# Substitutions in a nanobody directed at a glutaredoxin domain-containing protein

The target was a glutaredoxin domain-containing protein from unclassified Caudoviricetes.

Target sequence: MSSEQFFIVYTKPKCPYCTLAVDLLNEHGKIFDVVDLLQDQKSMSYIKGRGCTTVPQVFTATQVGRHLQRKELIGGHADLVKYFKKKN

Starting nanobody, numbered sequentially along the chain: EVQLVESGGGLVQPGGSLRLSCAASGSIDRIDQQAWYRQAPGKGRELVAGITRLGRIHYADSVKGRFTISRDNAKNTLYLQMNSLRPEDTAVYYCAFVIYDFSEGEFTSYWGQGTLVTVSS

Predicted starting complex, target first:
Amino acid sequence: MSSEQFFIVYTKPKCPYCTLAVDLLNEHGKIFDVVDLLQDQKSMSYIKGRGCTTVPQVFTATQVGRHLQRKELIGGHADLVKYFKKKN
Amino acid sequence: EVQLVESGGGLVQPGGSLRLSCAASGSIDRIDQQAWYRQAPGKGRELVAGITRLGRIHYADSVKGRFTISRDNAKNTLYLQMNSLRPEDTAVYYCAFVIYDFSEGEFTSYWGQGTLVTVSS
């Protein structure tokens, strides 16, 4: 199986839904990065500029150069649940 | 703070084997993901292999059947057994852990400094 879909999860401290999103990625065996928005002002500005007001925010990602780069916005934990249901 | 230190790199002939280790030290609550990446000269960094918290393993197609990722969570150490090495496996190999800190309630990604693997006659 060579289907490699990577993810990036934007988080803040003390975020139960962020934990649920990461748990879901782990359950599906997916490789991901996490970004704490309180420690990354560029990411915070991007997320706010995108109109996103909550965490988690989950993106699909591709590997570009040294880092995973955002591809498509999935959304929060509920959206991630729906995303994986499409793979029935 | 958490520090990751890779070891086991070196010079090896084609067809040879190496075993990389990545030891994590510091305050480690829960490891949610462990992975090996590599970066060849003039190329981007690519995922080689990863293990999730629940034990699911992923390999890049280029290394399947030749490389084996494993871990010893009691020692907070990640391994990469590399067999049937080829010149195109030449790269700096990096380990990365995603760690959840119970006191902060937050995830952090940590990266090692890298270990050089050279496959050459």
């Amino acid at each position: 199986m060579s289907s490699e879909q990577f993810f990036i999860v934007y988080t803040k401290p003390k975020c139960p839904y962020c934990t649920l999103a990461v748990d879901l990625l782990n359950e599906h065996g997916k490789i991901f990065d996490v970004v704490d928005l309180l420690q990354d002002q560029k990411s915070m500005s991007y997320i706010k500029g995108r109109g996103c007001t909550t965490v988690p925010q989950v993106f699909t990602a591709t590997q570009v150069g040294r880092h995973l780069q955002r591809k498509e916005l999935i959304g929060g934990h509920a959206d991630l649940v729906k995303y994986f249901k499409k793979k029935n | 703070e958490v520090q990751l230190v890779e070891s086991g790199g070196g010079l090896v002939q084609p067809g040879g084997s190496l075993r990389l280790s990545c030891a994590a030290s510091g305050s480690i609550d829960r490891i949610d993901q462990q992975a090996w990446y590599r970066q060849a000269p003039g190329k981007g960094r690519e995922l080689v292999a990863g293990i999730t918290r629940l034990g699911r393993i992923h390999y890049a197609d280029s290394v399947k059947g030749r490389f084996t990722i494993s871990r010893d969570n009691a020692k907070n150490t990640l391994y990469l057994q590399m067999n049937s090495l080829r010149p195109e496996d030449t790269a700096v190999y990096y380990c990365a852990f995603v760690i959840y800190d119970f006191s902060e309630g937050e995830f952090t990604s940590y990266w090692g400094q890298g270990t050089l693997v050279t496959v050459s006659s």

All structures and outcomes here were predicted by computation, and none was measured.

## 1. Glu104Ala

The binder's Glu104, in CDR3, only grazed target Pro13 and Lys14. Alanine gave a predicted loss against the incumbent, the starting design. The variant could not be placed reliably on the target, which such marginal contacts did not explain.

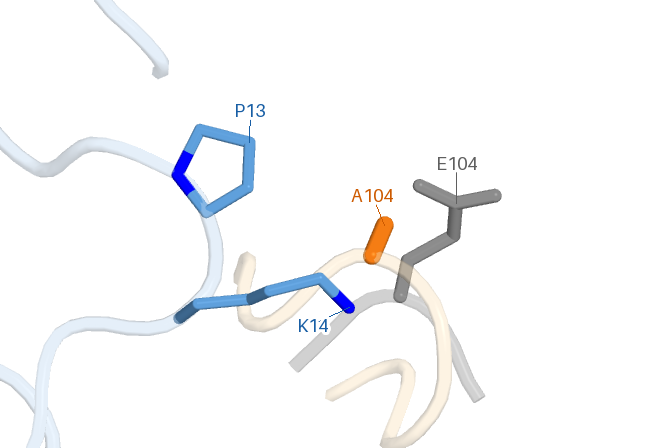
Glu104Ala overlaid on the incumbent's pose near Pro13 and Lys14, with the old side chain gray, the new one orange and target residues blue. The close-ups each come from a single predicted structure, whose polar contacts are dashed; the description keeps to bonds found in a majority of the models.

## 2. Glu106Lys

In CDR3, Glu106 lay against target Pro13, close to the like charge of Asp36. The predicted effect of lysine was strongly negative. No dependable binding mode emerged, so reversing the charge was apparently not enough in this background.

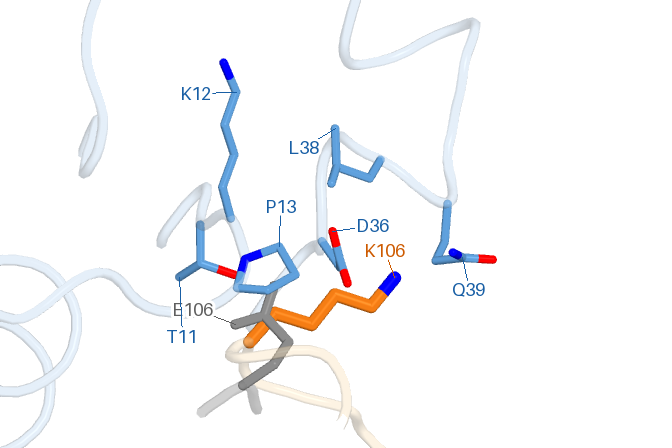
Glu106Lys overlaid on the incumbent's pose near target Pro13 and Asp36.

## 3. Arg56Tyr/Tyr100Ser/Glu104Lys

Arg56 in CDR2 rested on target Gly29, while in CDR3 Tyr100 brushed target Thr19 and Glu104 skimmed Pro13 and Lys14. The variant was a far poorer predicted binder. Its placement was uncertain, and no single substitution could be blamed.

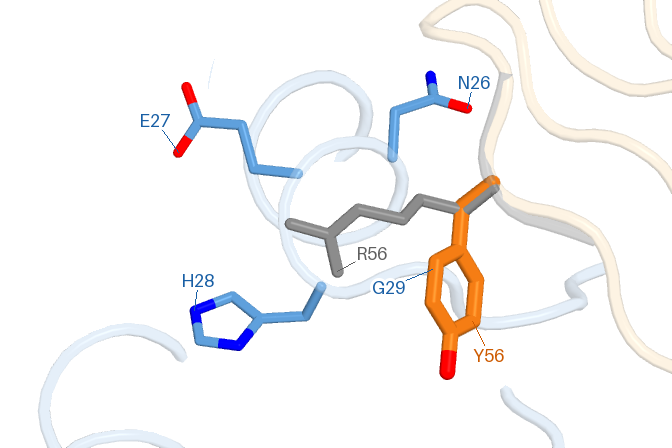
Arg56Tyr overlaid on the incumbent's pose near target Glu27 and Gly29.

## 4. Asp32Glu/Leu54Pro/Phe107Tyr

Asp32 in CDR1 hydrogen-bonded to target Asn26, near the like-charged Asp23. Leu54 in CDR2 touched target Glu27, and Phe107 in CDR3 covered target Thr19, Val22 and Val34. The three substitutions brought a large predicted gain, and the variant became the incumbent.

Tyr107 kept the ring's packing and added a hydrogen bond to Thr19. Glu32 bonded to Asn26 through its backbone too, and Pro54 settled against Asn26. The binder's Gln33 gained hydrogen bonds to Asn26 and the target's Lys30 backbone, and its Thr52 gained one to the Asn26 backbone. This richer network probably helped, although the individual contributions could not be separated.

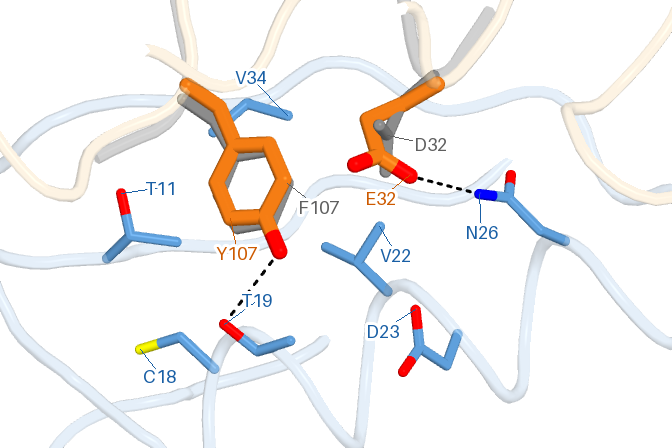
Phe107Tyr and Asp32Glu with target Thr19, Val22, Asp23, Asn26 and Val34.

## 5. Arg56Tyr

Besides touching target Gly29, Arg56 now hydrogen-bonded to the backbone of Glu27. With tyrosine there, the design was far inferior by the score. The ring lay against both residues but lost the bond, suggesting that packing could not replace a flexible, positively charged donor beside this acidic residue.

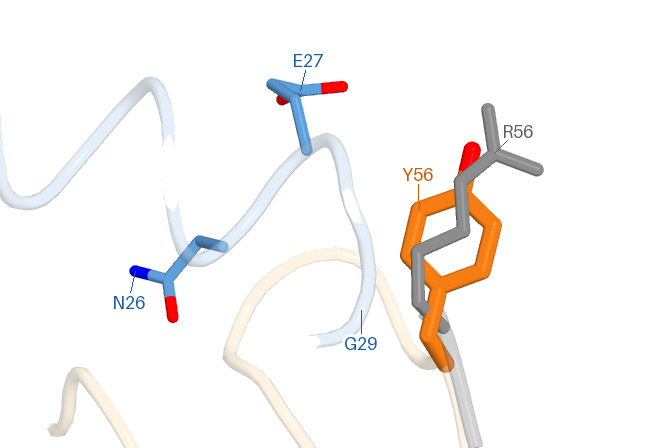
Arg56Tyr with target Asn26, Glu27 and Gly29.

## 6. Ser109Thr

Ser109 in CDR3 had no persistent contact with the target. Threonine left predicted binding essentially unchanged, and the incumbent stayed. It made no lasting contact either, so its extra methyl group probably had little to act on.

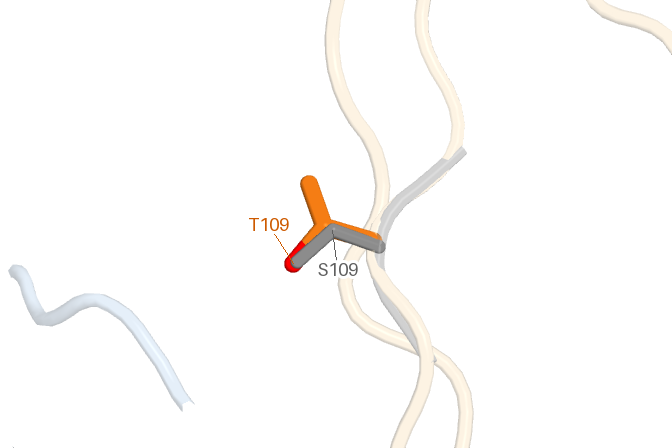
Ser109Thr, with no target residue near enough to be drawn.

## 7. Thr52Ser

Thr52 in CDR2 hydrogen-bonded to the backbone of target Asn26 and fitted against Asn26 and Gly29. Serine caused a large predicted loss. It kept the bond but no longer touched Gly29, and the binder's Gln33 lost its bonds to target Asn26 and Lys30. Threonine's methyl group likely supplied a close fit that supported the neighboring network.

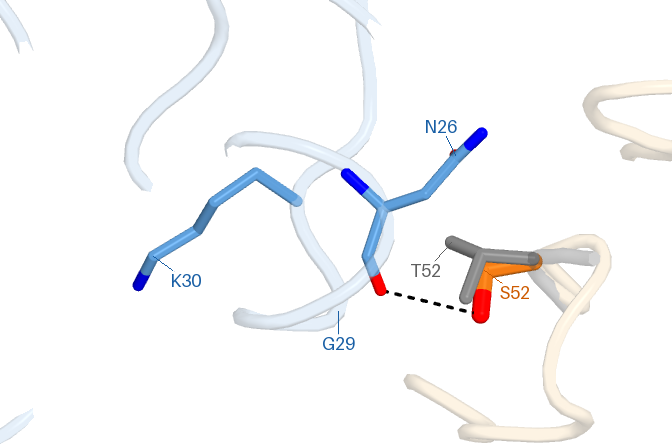
Thr52Ser with target Asn26, Gly29 and Lys30.

## 8. Pro54Arg

The binder's Pro54 sat against target Asn26. Arginine made a much poorer predicted binder, with no well-defined position on the target. Despite the acidic residues nearby, a long, flexible side chain may have been a poor replacement for the compact, rigid ring.

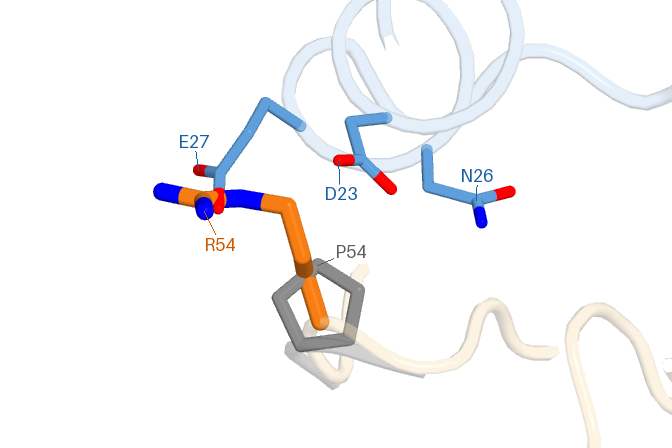
Pro54Arg overlaid on the incumbent's pose near target Asp23, Asn26 and Glu27.

## 9. Gly50Asn/Pro54Val/Tyr107Phe

Gly50 in CDR2 scarcely reached target Ile31, and Pro54 touched Asn26. Tyr107 covered target Thr19, Val22 and Val34 and hydrogen-bonded to Thr19. The combined predicted effect was strongly negative, and no reliable complex resulted. Crowding at position 50, a looser loop and the missing hydroxyl were all possible causes.

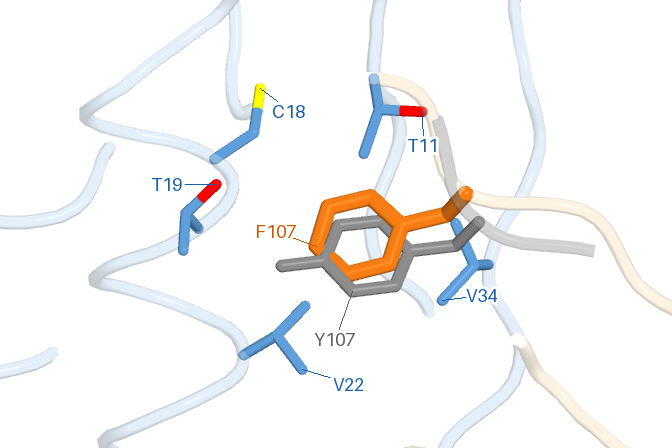
Tyr107Phe with target Thr19, Val22 and Val34.

## 10. His58Pro

His58 in CDR2 leaned on target Glu4. The proline variant was superior by the score and became the incumbent. Pro58 met target Ile31 instead, while the binder's Glu32 gave up its backbone bond to Asn26. A small nonpolar ring against isoleucine plausibly outweighed that loss.

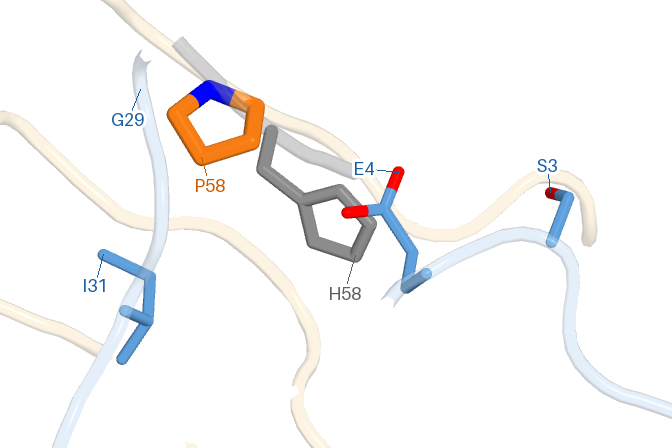
His58Pro with target Glu4, Gly29 and Ile31.

## 11. Val98Phe

Val98 in CDR3 contacted target Phe32. Phenylalanine produced a large predicted loss. It reached target Val34 as well, but the binder lost hydrogen bonds from Gln33 to the target's Phe32 backbone and from Glu106 to Thr11. The bulkier group probably wedged the surfaces out of register.

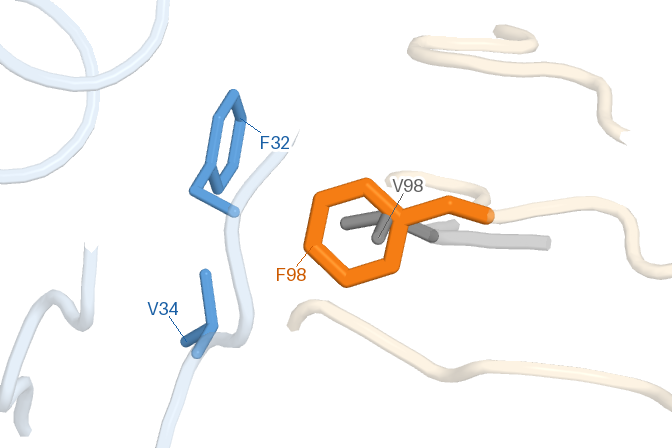
Val98Phe with target Phe32 and Val34.

## 12. Glu104Ala

In the current incumbent, Glu104 still only grazed target Pro13 and Lys14. This time the predicted effect of alanine was neutral, and glutamate was retained. Ala104 was equally peripheral; perhaps the improved interface tolerated a change that the starting design had not.

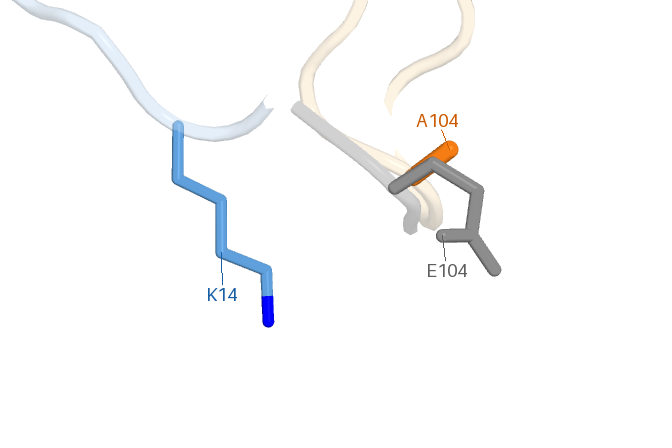
Glu104Ala beside target Lys14.

## 13. Pro58Phe

The binder's Pro58 rested on target Ile31. Phenylalanine was inferior by the score. It kept that contact, and the binder's Glu32 regained its backbone bond to Asn26, so the contacts did not explain the result. Proline's small size or rigidity may have been its advantage over both aromatic residues.

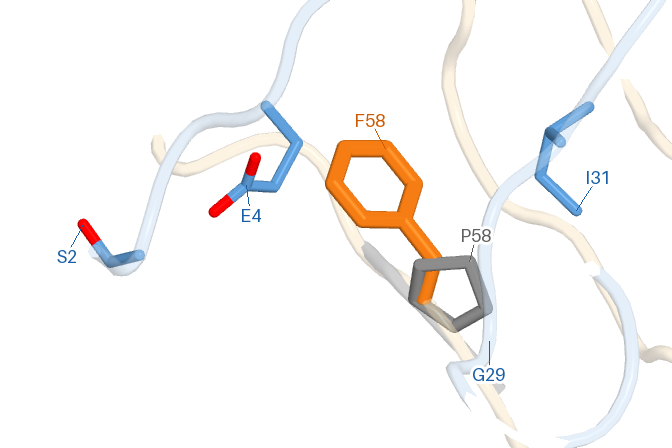
Pro58Phe with target Glu4, Gly29 and Ile31.

## 14. Gly50Pro

The binder's Gly50 made only glancing contact with target Ile31. Substituting proline led to a large predicted loss. Pro50 pressed on Ile31 and some contacts appeared elsewhere, but the binder lost the bonds from Gln33 to the target's Phe32 backbone and from the framework Arg45 backbone to Gln63. Val98 also left target Phe32. Added bulk or backbone strain probably displaced the interface.

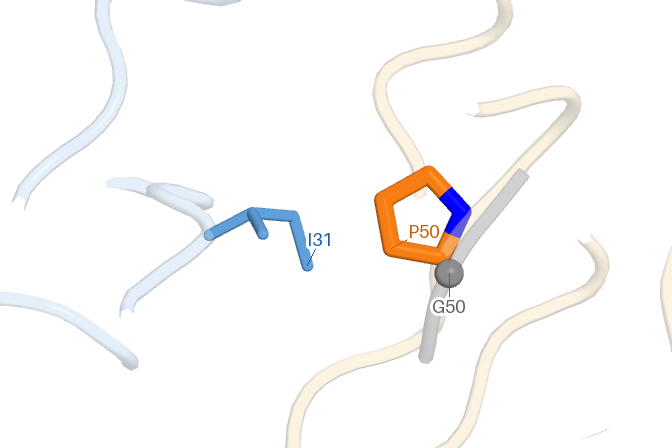
Gly50Pro beside target Ile31.

## 15. Thr52Tyr

The binder's Thr52 bonded to the backbone of target Asn26 and nestled against Asn26 and Gly29. With tyrosine, the nanobody was a far poorer predicted binder and could not be positioned with confidence. The site seemed sized for threonine, with serine too small and tyrosine too large.

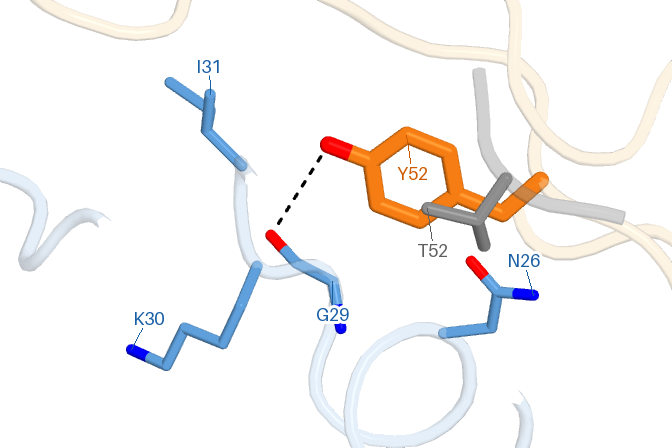
Thr52Tyr with target Asn26, Gly29, Lys30 and Ile31.

## 16. Tyr107Asp

The binder's Tyr107 spanned target Thr19, Val22 and Val34, with a hydrogen bond to Thr19. The predicted effect of aspartate was severely negative, and no credible binding mode remained. A short, charged side chain presumably could not cover this largely nonpolar patch and would be costly to bury there.

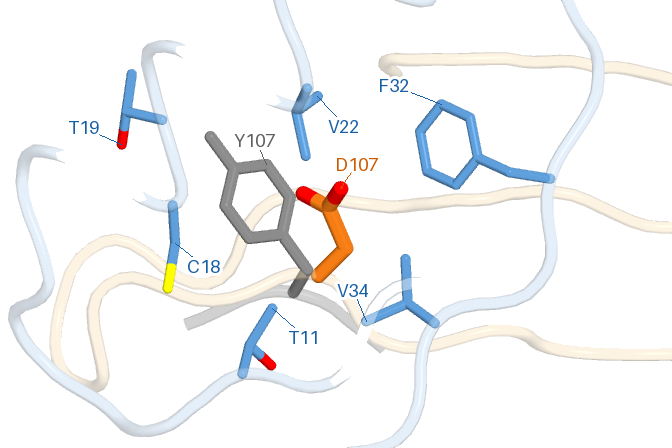
Tyr107Asp overlaid on the incumbent's pose near target Thr19, Val22 and Val34.

## 17. Glu106Arg

The binder's Glu106 hydrogen-bonded to target Thr11 and lay against Lys12, Pro13 and the like-charged Asp36. Arginine yielded a predicted gain and was carried forward. It exchanged those contacts for a salt bridge with Asp36 and packing against Asp36 and Gln39, probably turning repulsion into attraction. Lysine's earlier loss could have reflected either the different background or its lack of arginine's broad guanidinium group.

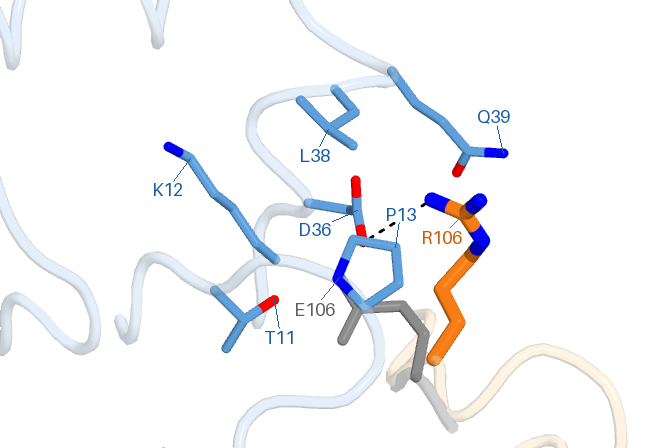
Glu106Arg with target Thr11, Pro13, Asp36 and Gln39.

## 18. Glu32Asp/Pro54Ile/Arg106Phe

Glu32 touched target Val22 and bonded to Asn26, Pro54 contacted target Asn26 and Glu27, and Arg106 paired with target Asp36. The variant was markedly inferior by the score. Asp32 lost both contacts, Ile54 kept only Glu27, and Phe106 lay on target Pro13 with no salt bridge. The binder's Gln33 and Thr52 lost their bonds to Asn26, and Tyr107 its bond to Thr19. This broad erosion probably caused the loss, but could not be traced to one substitution.

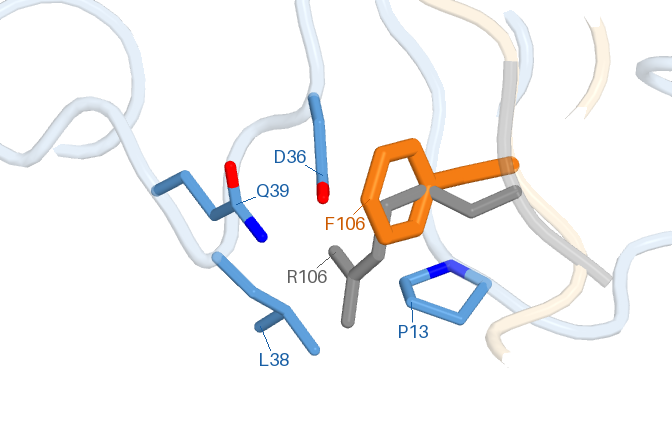
Arg106Phe with target Pro13, Asp36, Leu38 and Gln39.

## 19. Gln33Val/Gly50Met/Pro54Thr

Gln33 in CDR1 hydrogen-bonded to target Asn26 and the backbones of Lys30 and Phe32, and packed against Ile31 and Phe32. Gly50 grazed target Ile31, and Pro54 touched Asn26 and Glu27. Together the substitutions gave a large predicted loss and an unresolved binding mode. Valine could not reproduce glutamine's side-chain bonds, though the other two changes may also have contributed.

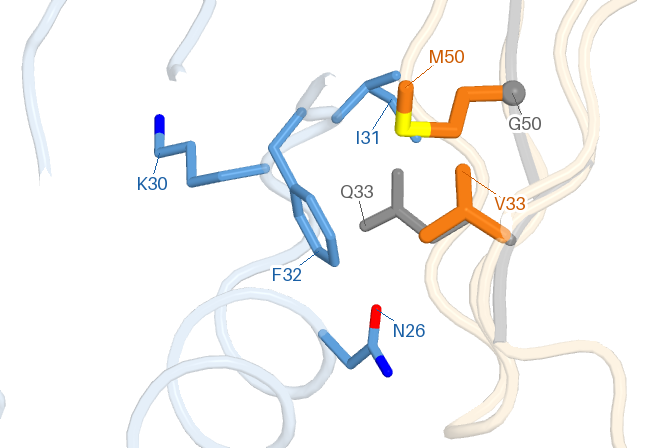
Gln33Val and Gly50Met overlaid on the incumbent's pose near target Asn26, Lys30, Ile31 and Phe32.

## The resulting design and the target's preferences

The best design carried Asp32Glu/Leu54Pro/His58Pro/Glu106Arg/Phe107Tyr. It was a far better predicted binder than the starting nanobody, with a confidently modelled interface.

Final sequence: EVQLVESGGGLVQPGGSLRLSCAASGSIDRIEQQAWYRQAPGKGRELVAGITRPGRIPYADSVKGRFTISRDNAKNTLYLQMNSLRPEDTAVYYCAFVIYDFSEGRYTSYWGQGTLVTVSS

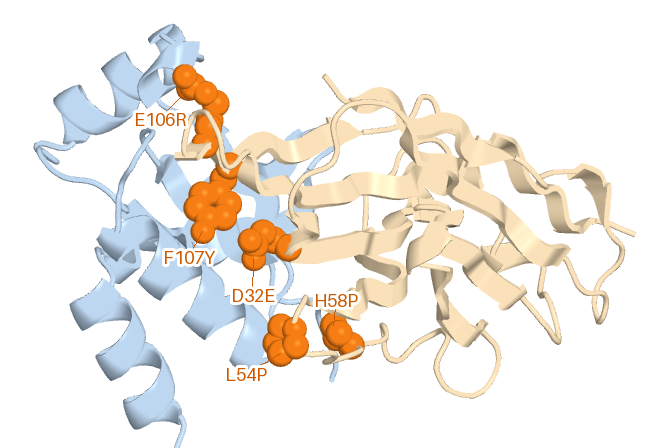
The final complex, with the target pale blue, the binder pale orange and side chains differing from the start as orange spheres.

Around target Asn26, the predictions favored a hydrogen-bond network from binder Glu32, Gln33 and Thr52, with proline at 54. Threonine's size mattered at 52, whereas Glu32 and Gln33 were changed only in combinations. On the nonpolar patch of target Thr19, Val22 and Val34, they favored an aromatic ring at binder position 107, with tyrosine also able to bond to Thr19.

Arginines suited the target's acidic residues: in the final model, binder Arg53 paired with Asp23, Arg56 with Glu27 and Arg106 with Asp36. Against target Ile31 and Phe32, the predictions favored the compact binder residues Gly50, Pro58 and Val98, while framework Tyr37 and Leu47 covered target Phe6. Binder positions 104 and 109 offered no gain from the substitutions tried.

The predictions disfavored aromatic bulk at binder positions 52, 56, 58 and 98, proline at 50, aspartate at 107, and added positive charge without a suitable fit, as with Arg54. Extra packing was a poor trade when it cost hydrogen bonds to the target's backbone between Asn26 and Phe32.